# Substitutions at the interface between a minibinder and a DUF4830 protein

A phenylalanine on a β-strand, with other aromatic side chains nearby, marks the site studied here on a DUF4830 domain-containing protein from Paenibacillus. All structures are predictions, and every binding outcome is computed from them rather than measured.

Target sequence: MKLKLFFIFMLVILVGCNEQKDEIVTELHKEQHINYLKDYGWSIDRFASDFKYAASSLESFKSHVNDIEELGQVDLAPYFDKEVIETGYILQEKTMTYNKIVGYILESDDEIIGGYLEFNHEAEQEDGTLEIDQTEISPMLHRKELGSNYPR

Starting minibinder: MAIEVDAPIDPDDKEAIAAVRRILRENPDDPDGALKGLSRVLARFAPRKPGRVRLRDLLEGRLR

The 64-residue binder pairs its first strand with target D50 and K52 and lays its second helix across target F51, F61 and H64. Residues belong to the binder unless introduced as the target's. Each mutant is built on and compared with the reference, the best design so far.

## The paired strand and the ends of the second helix

The first mutant combines I3M, E4A, R44N and A46E. In the reference, I3 touches target F51, Y53 and F61, while E4, R44 and A46 make backbone hydrogen bonds to target K52, K100 and R46, respectively. Computed binding goes down sharply. No reliable pose emerges, so the cause cannot be located.

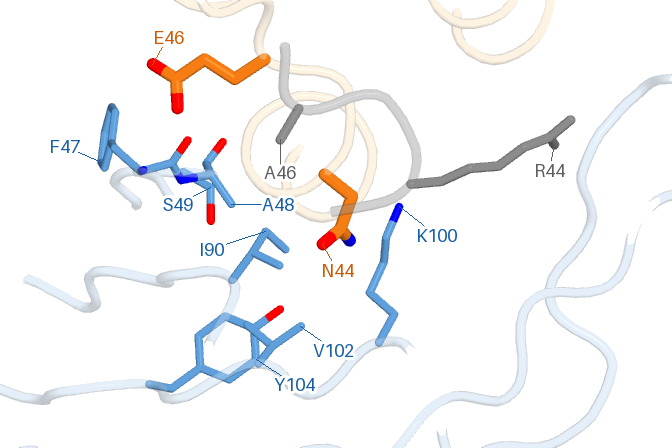
R44N and A46E are overlaid on the reference pose near target A48 and K100, with old side chains gray, new ones orange and target residues blue. Only one of the repeated predictions is pictured each time, with dashes for its possible hydrogen bonds; the text counts only contacts that most of the models share.

I3D, P31M, L35S and A43L alter three residues on the target's aromatic patch and one whose backbone bonds to target K100. The set is predicted to be severely damaging. The binder cannot be placed with confidence, plausibly because aspartate and serine cover aromatic rings poorly.

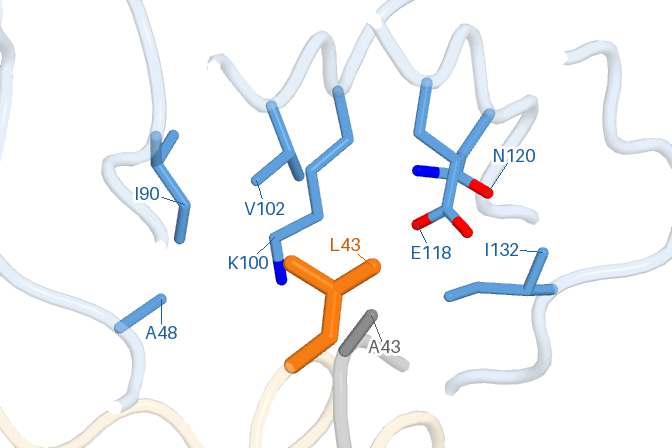
A43L is shown with target I90, K100 and V102.

I3V, E4Q and D6H change the strand lying along target D50 to K52, while D32I replaces a hydrogen-bond partner of the backbone of target K62, S63 and H64. Computed binding falls steeply. The pose shifts and strand pairing survives, but I32 makes only packing contacts. Losing a carboxylate that appears to cap the target helix is a likely cost.

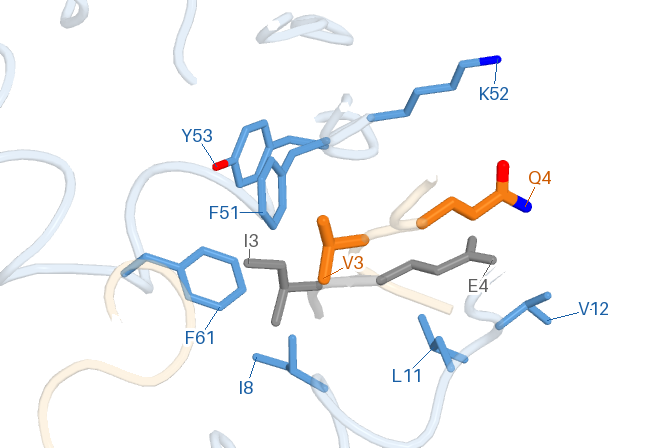
I3V and E4Q appear beside target F51, K52, Y53 and F61.

V5W, A7M and P31V replace residues that respectively touch target F51, graze target F47 to S49 and rest on target F61. They are predicted to be highly damaging together. No dependable pose results; tryptophan may be too large for position 5.

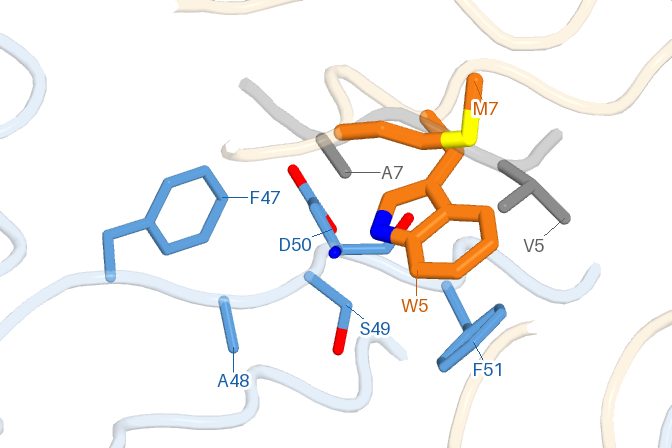
V5W and A7M are overlaid on the reference pose along target F47 to F51.

## The aromatic face of the target sheet

P8S, S39R and L42F act where P8 touches target F47, S39 meets target F51 and Y104, and L42 lies on target S49. The combination is predicted to be advantageous and becomes the reference. S8 hydrogen-bonds to the backbone of target F47 and A48, R39 forms salt bridges with target E86 and E118, and F42 reaches target F51. Extended strand pairing, charge matching and added packing could all contribute.

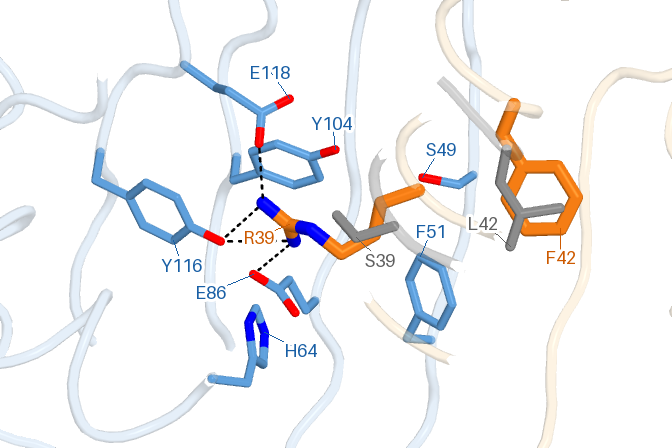
S39R and L42F are drawn with target S49, F51, E86 and E118.

I3F and P47S replace the isoleucine on target F51, Y53 and F61 and a proline that brushes target R46. Computed binding goes up, and both are carried forward. In a shifted pose, F3 meets the same three rings while S47 stays peripheral, suggesting that the larger aromatic side chain fills the patch better.

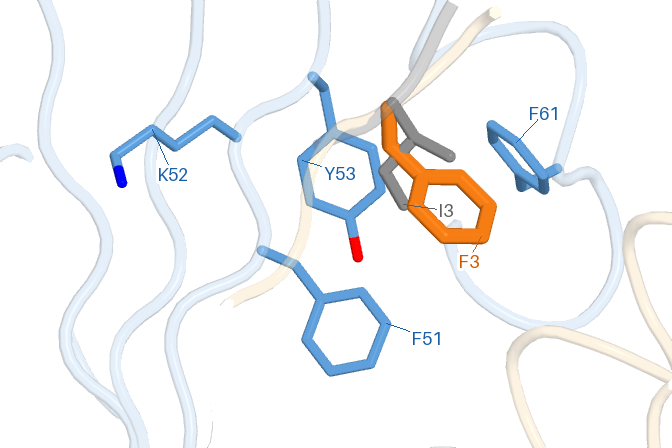
I3F is shown among target F51, Y53 and F61.

The next mutant carries V5A, D6R, L35A and R39M. V5, L35 and R39 all touch target F51, R39 also pairs with target E86 and E118, and D6 sits near the like-charged target D50. Computed binding rises, making this the reference. R6 forms a salt bridge with target D50, both alanines still reach target F51, and M39 packs without salt bridges. Turning repulsion into attraction at position 6 is a plausible cause, though it is not isolated.

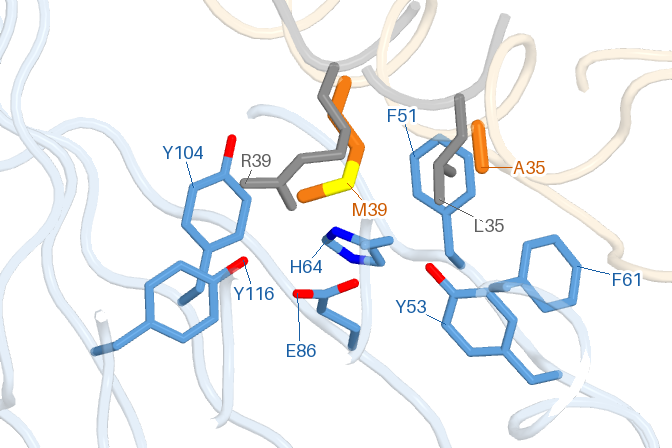
R39M and L35A appear with target F51, F61, H64 and Y104.

S8I, K36Q, M39F and R48K affect hydrogen bonds to target F47 and A48, a salt bridge to target D67, packing on target F51 and a salt bridge to target D45, respectively. The mutant is predicted to be strongly damaging. The pose moves, and although F39 keeps methionine's partners, the position 8 hydrogen bonds and both salt bridges vanish. These polar losses probably contribute.

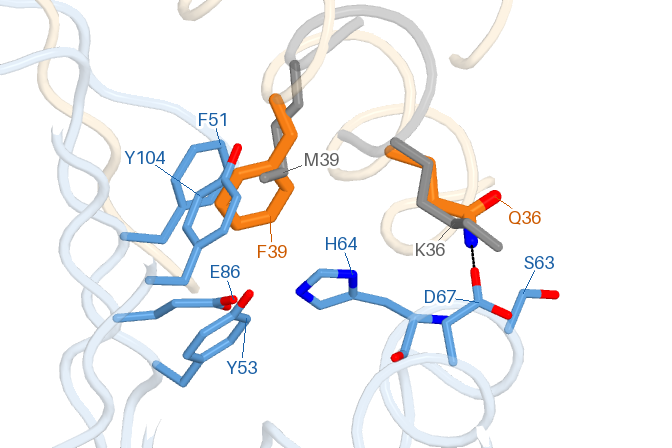
M39F and K36Q are shown with target F51, S63, D67 and Y104.

A5R, A7M, M39N and S47D replace two contacts with target F51, at positions 5 and 39, and two marginal residues near target F47. Computed binding drops markedly. N39 retains only target Y104, and D47 pairs with target K100 but approaches the acidic target D45 and E122. L38 and F42 leave target F51, perhaps crowded out by R5.

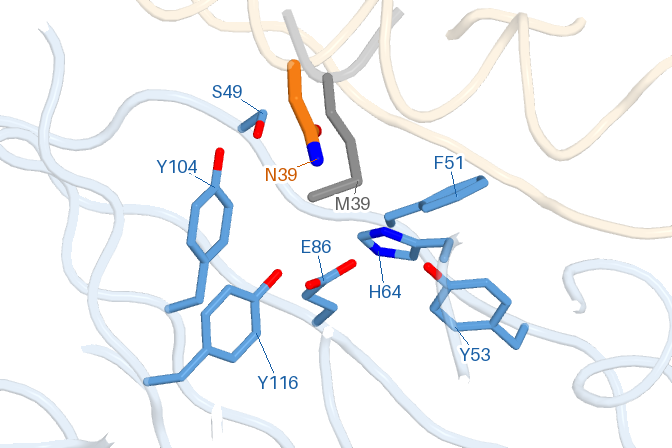
M39N is drawn with target F51, H64, E86 and Y104.

## The second helix and the loops

M39Y, R44F and A46L change residues touching target F51 and Y104, target K100 and L130, and target R46, A48 and I90, respectively. The combination is predicted to be very damaging. Three bulky replacements may not fit, but there is no trustworthy pose to confirm this.

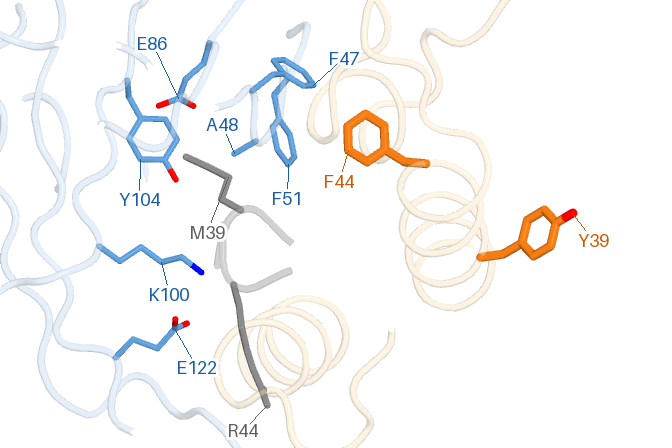
M39Y and R44F are overlaid on the reference pose near target F51, K100 and Y104.

R44Q and R52T remove two arginines, one hydrogen-bonded to target K100 and L130, the other touching target F47 and D50. The pair is predicted to be tolerated, and the reference stands. Q44 keeps both hydrogen bonds, while T52 still touches target F47 but loses the salt bridge to target D50, which therefore seems dispensable.

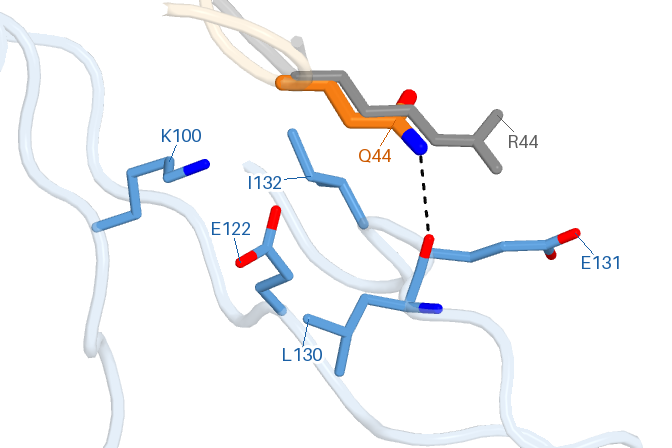
R44Q appears with target K100, E122 and L130.

E4D, A5R and R52Y alter residues that respectively pair with target K52, touch target F51 and contact target F47 and D50. Computed binding goes far down, with no reliable pose. A5R is shared with an earlier damaging mutant, again hinting at limited room.

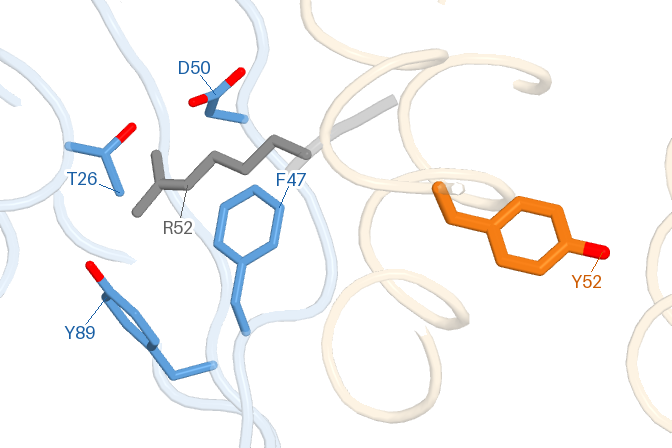
R52Y is overlaid on the reference pose beside target F47, D50 and Y89.

S8P and M39S restore two starting residues, where S8 bonds to target F47 and A48 and M39 covers target F51, H64, E86 and Y104. The reversion is predicted to be severely damaging. S39 packs less widely but hydrogen-bonds to target Y104. P8, with neither an amide hydrogen nor a hydroxyl, loses both of serine's hydrogen bonds, a likely source of the decline.

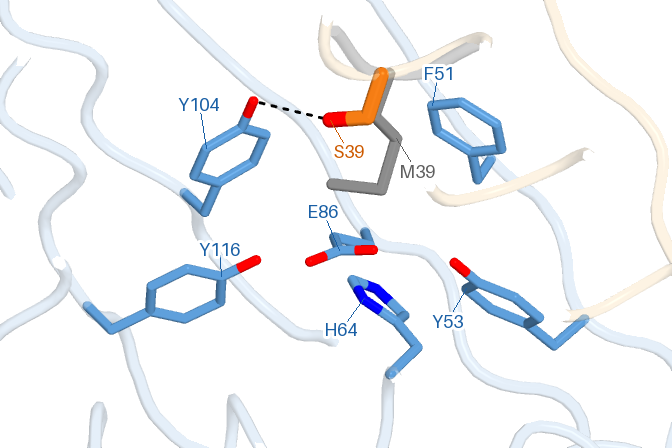
M39S is shown with target F51, H64, E86 and Y104.

M39G removes that same packing side chain, and S47T changes a residue skimming target R46 and F47. Computed binding is essentially unchanged, and neither is adopted. G39 and T47 make only glancing contacts. Methionine's packing thus appears optional, which points toward S8P as the main liability in the preceding mutant.

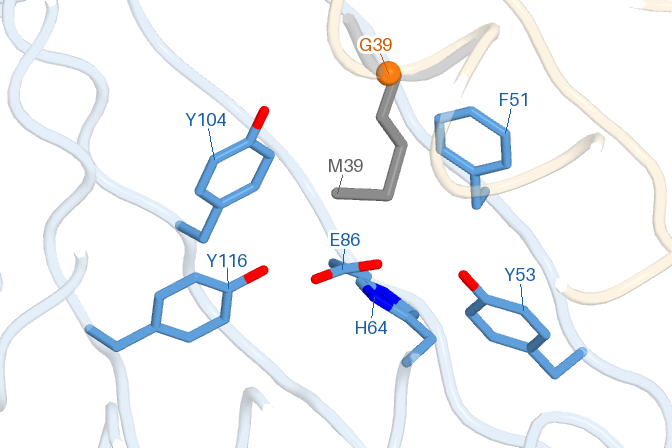
M39G is drawn with target F51, H64, E86 and Y104.

D32E and R44L alter the aspartate bonded to the backbone of target K62 to H64 and the arginine bonded to target K100 and L130. They are predicted to be tolerated, leaving the reference in place. E32 preserves the helix-capping bonds, consistent with either carboxylate serving. L44 trades the bond to target L130 for packing on target E122 and L130 to I132, which may compensate.

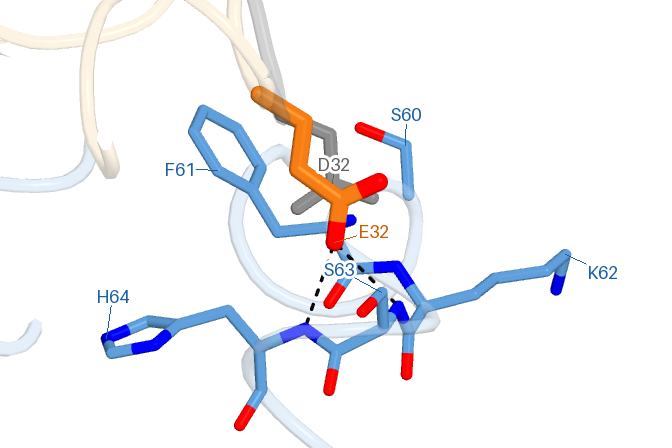
D32E appears beside target F61, K62, S63 and H64.

## Strand side chains and the target's aspartates

F3I, R6D, M39S and S47P return to starting residues, replacing the ring on the aromatic patch, a salt bridge to target D50, packing around target Y104 and a faint contact with target R46 and F47. Computed binding goes down heavily. I3 misses target Y53, D6 faces a like charge in target D50, and S39 packs less. Reduced aromatic coverage and renewed repulsion are reasonable explanations.

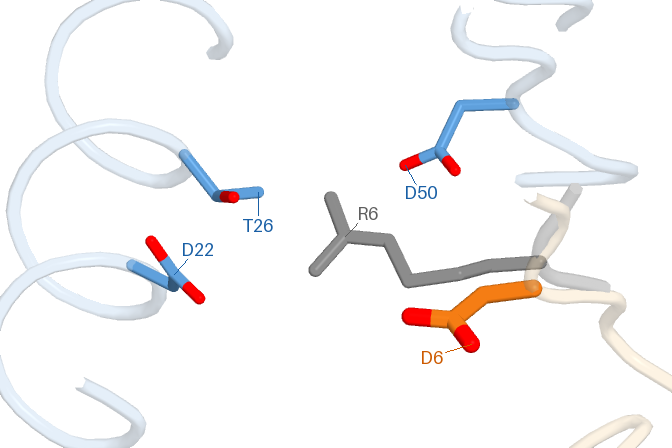
R6D is shown with target D22, T26 and D50.

A2I, A5Y and S47Q enlarge residues that respectively graze target S57 and F61, touch target F51 and skim target R46 and F47. The set is predicted to be highly damaging. I2 gains target F61 and Y5 adds target D50, but F3 loses target Y53 and L38 loses target F51. Tyrosine may wedge its neighbours away.

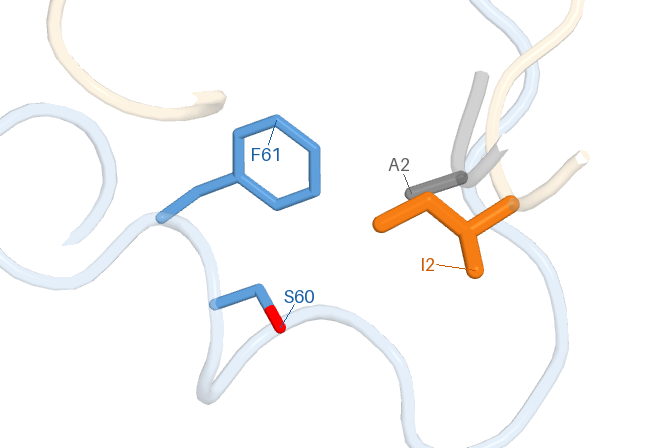
A2I is drawn beside target S60 and F61.

A2G, E4F, A5F and R48P change residues near target S57, paired with target K52, touching target F51 and salt-bridged to target D45, respectively. Computed binding goes down, though less steeply. G2 hydrogen-bonds to target A54 and S57, and F4 reaches target I13. These gains may partly offset the bulk of F5 and the salt bridge that P48 cannot make.

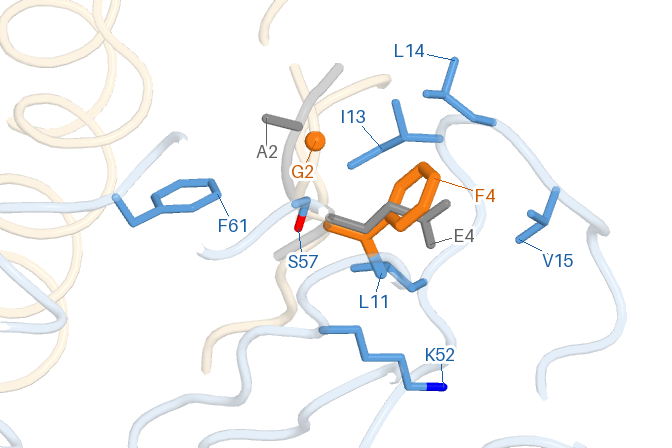
E4F and A2G appear with target I13, K52, S57 and F61.

R6N, F42I, A43W and R48Y replace the arginines paired with target D50 and D45, the ring on target S49 and F51, and the alanine bonded to target K100. Computed binding falls sharply. In a shifted pose, W43 packs widely around target I90 and V102, but I42 loses target F51 and both salt bridges give way to hydrogen bonds. The added packing apparently cannot make up for these losses.

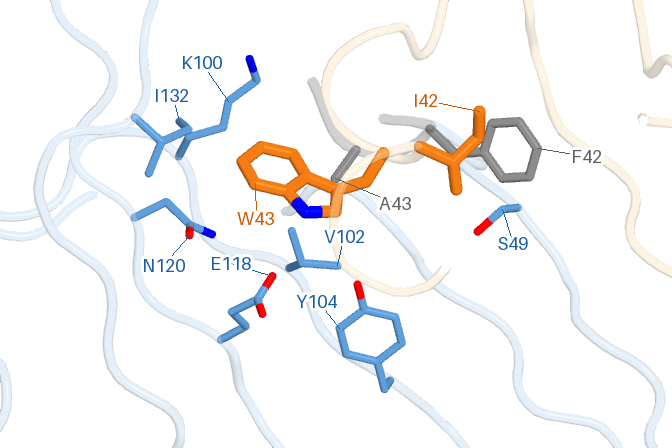
A43W and F42I are shown with target S49, K100, V102 and E118.

## The whole interface

The best design is the seventh mutant, which carries I3F, V5A, D6R, P8S, L35A, S39M, L42F and P47S relative to the start. Its computed binding is far better than the starting design's, and its interface is predicted with confidence.

Final sequence: MAFEARASIDPDDKEAIAAVRRILRENPDDPDGAAKGLMRVFARFASRKPGRVRLRDLLEGRLR

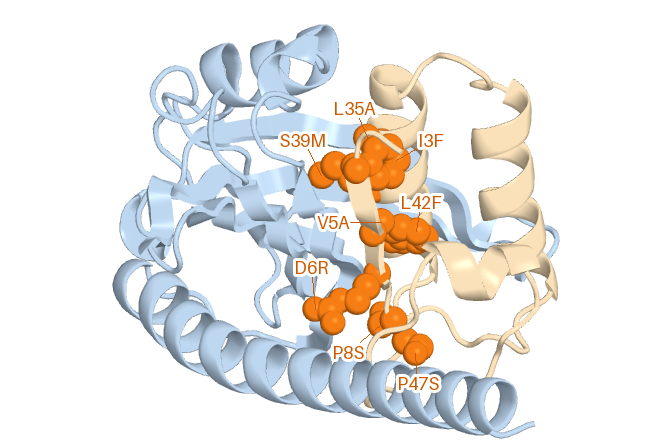
The final complex shows the target in pale blue and the binder in pale orange, with side chains that differ from the start as orange spheres.

Because substitutions always come in groups, preferences at single positions remain inferences. The predictions favor a strand paired with target D50 and K52, extended toward target A48 by serine at position 8. They favor covering target F51, Y53 and F61 with phenylalanines at 3 and 42 and small side chains at 5 and 35. Around this core, they favor a carboxylate at 32 to cap the target helix, and positive residues at 6, 36 and 48 opposite target D50, D67 and D45.

Positions 39, 44 and 52 appear more permissive, accepting glycine, glutamine or leucine, and threonine, respectively. The predictions argue against bulk at 5, aspartate at 6, proline or isoleucine at 8, a nonpolar residue at 32, and polar replacements at 3 and 35 on the aromatic patch.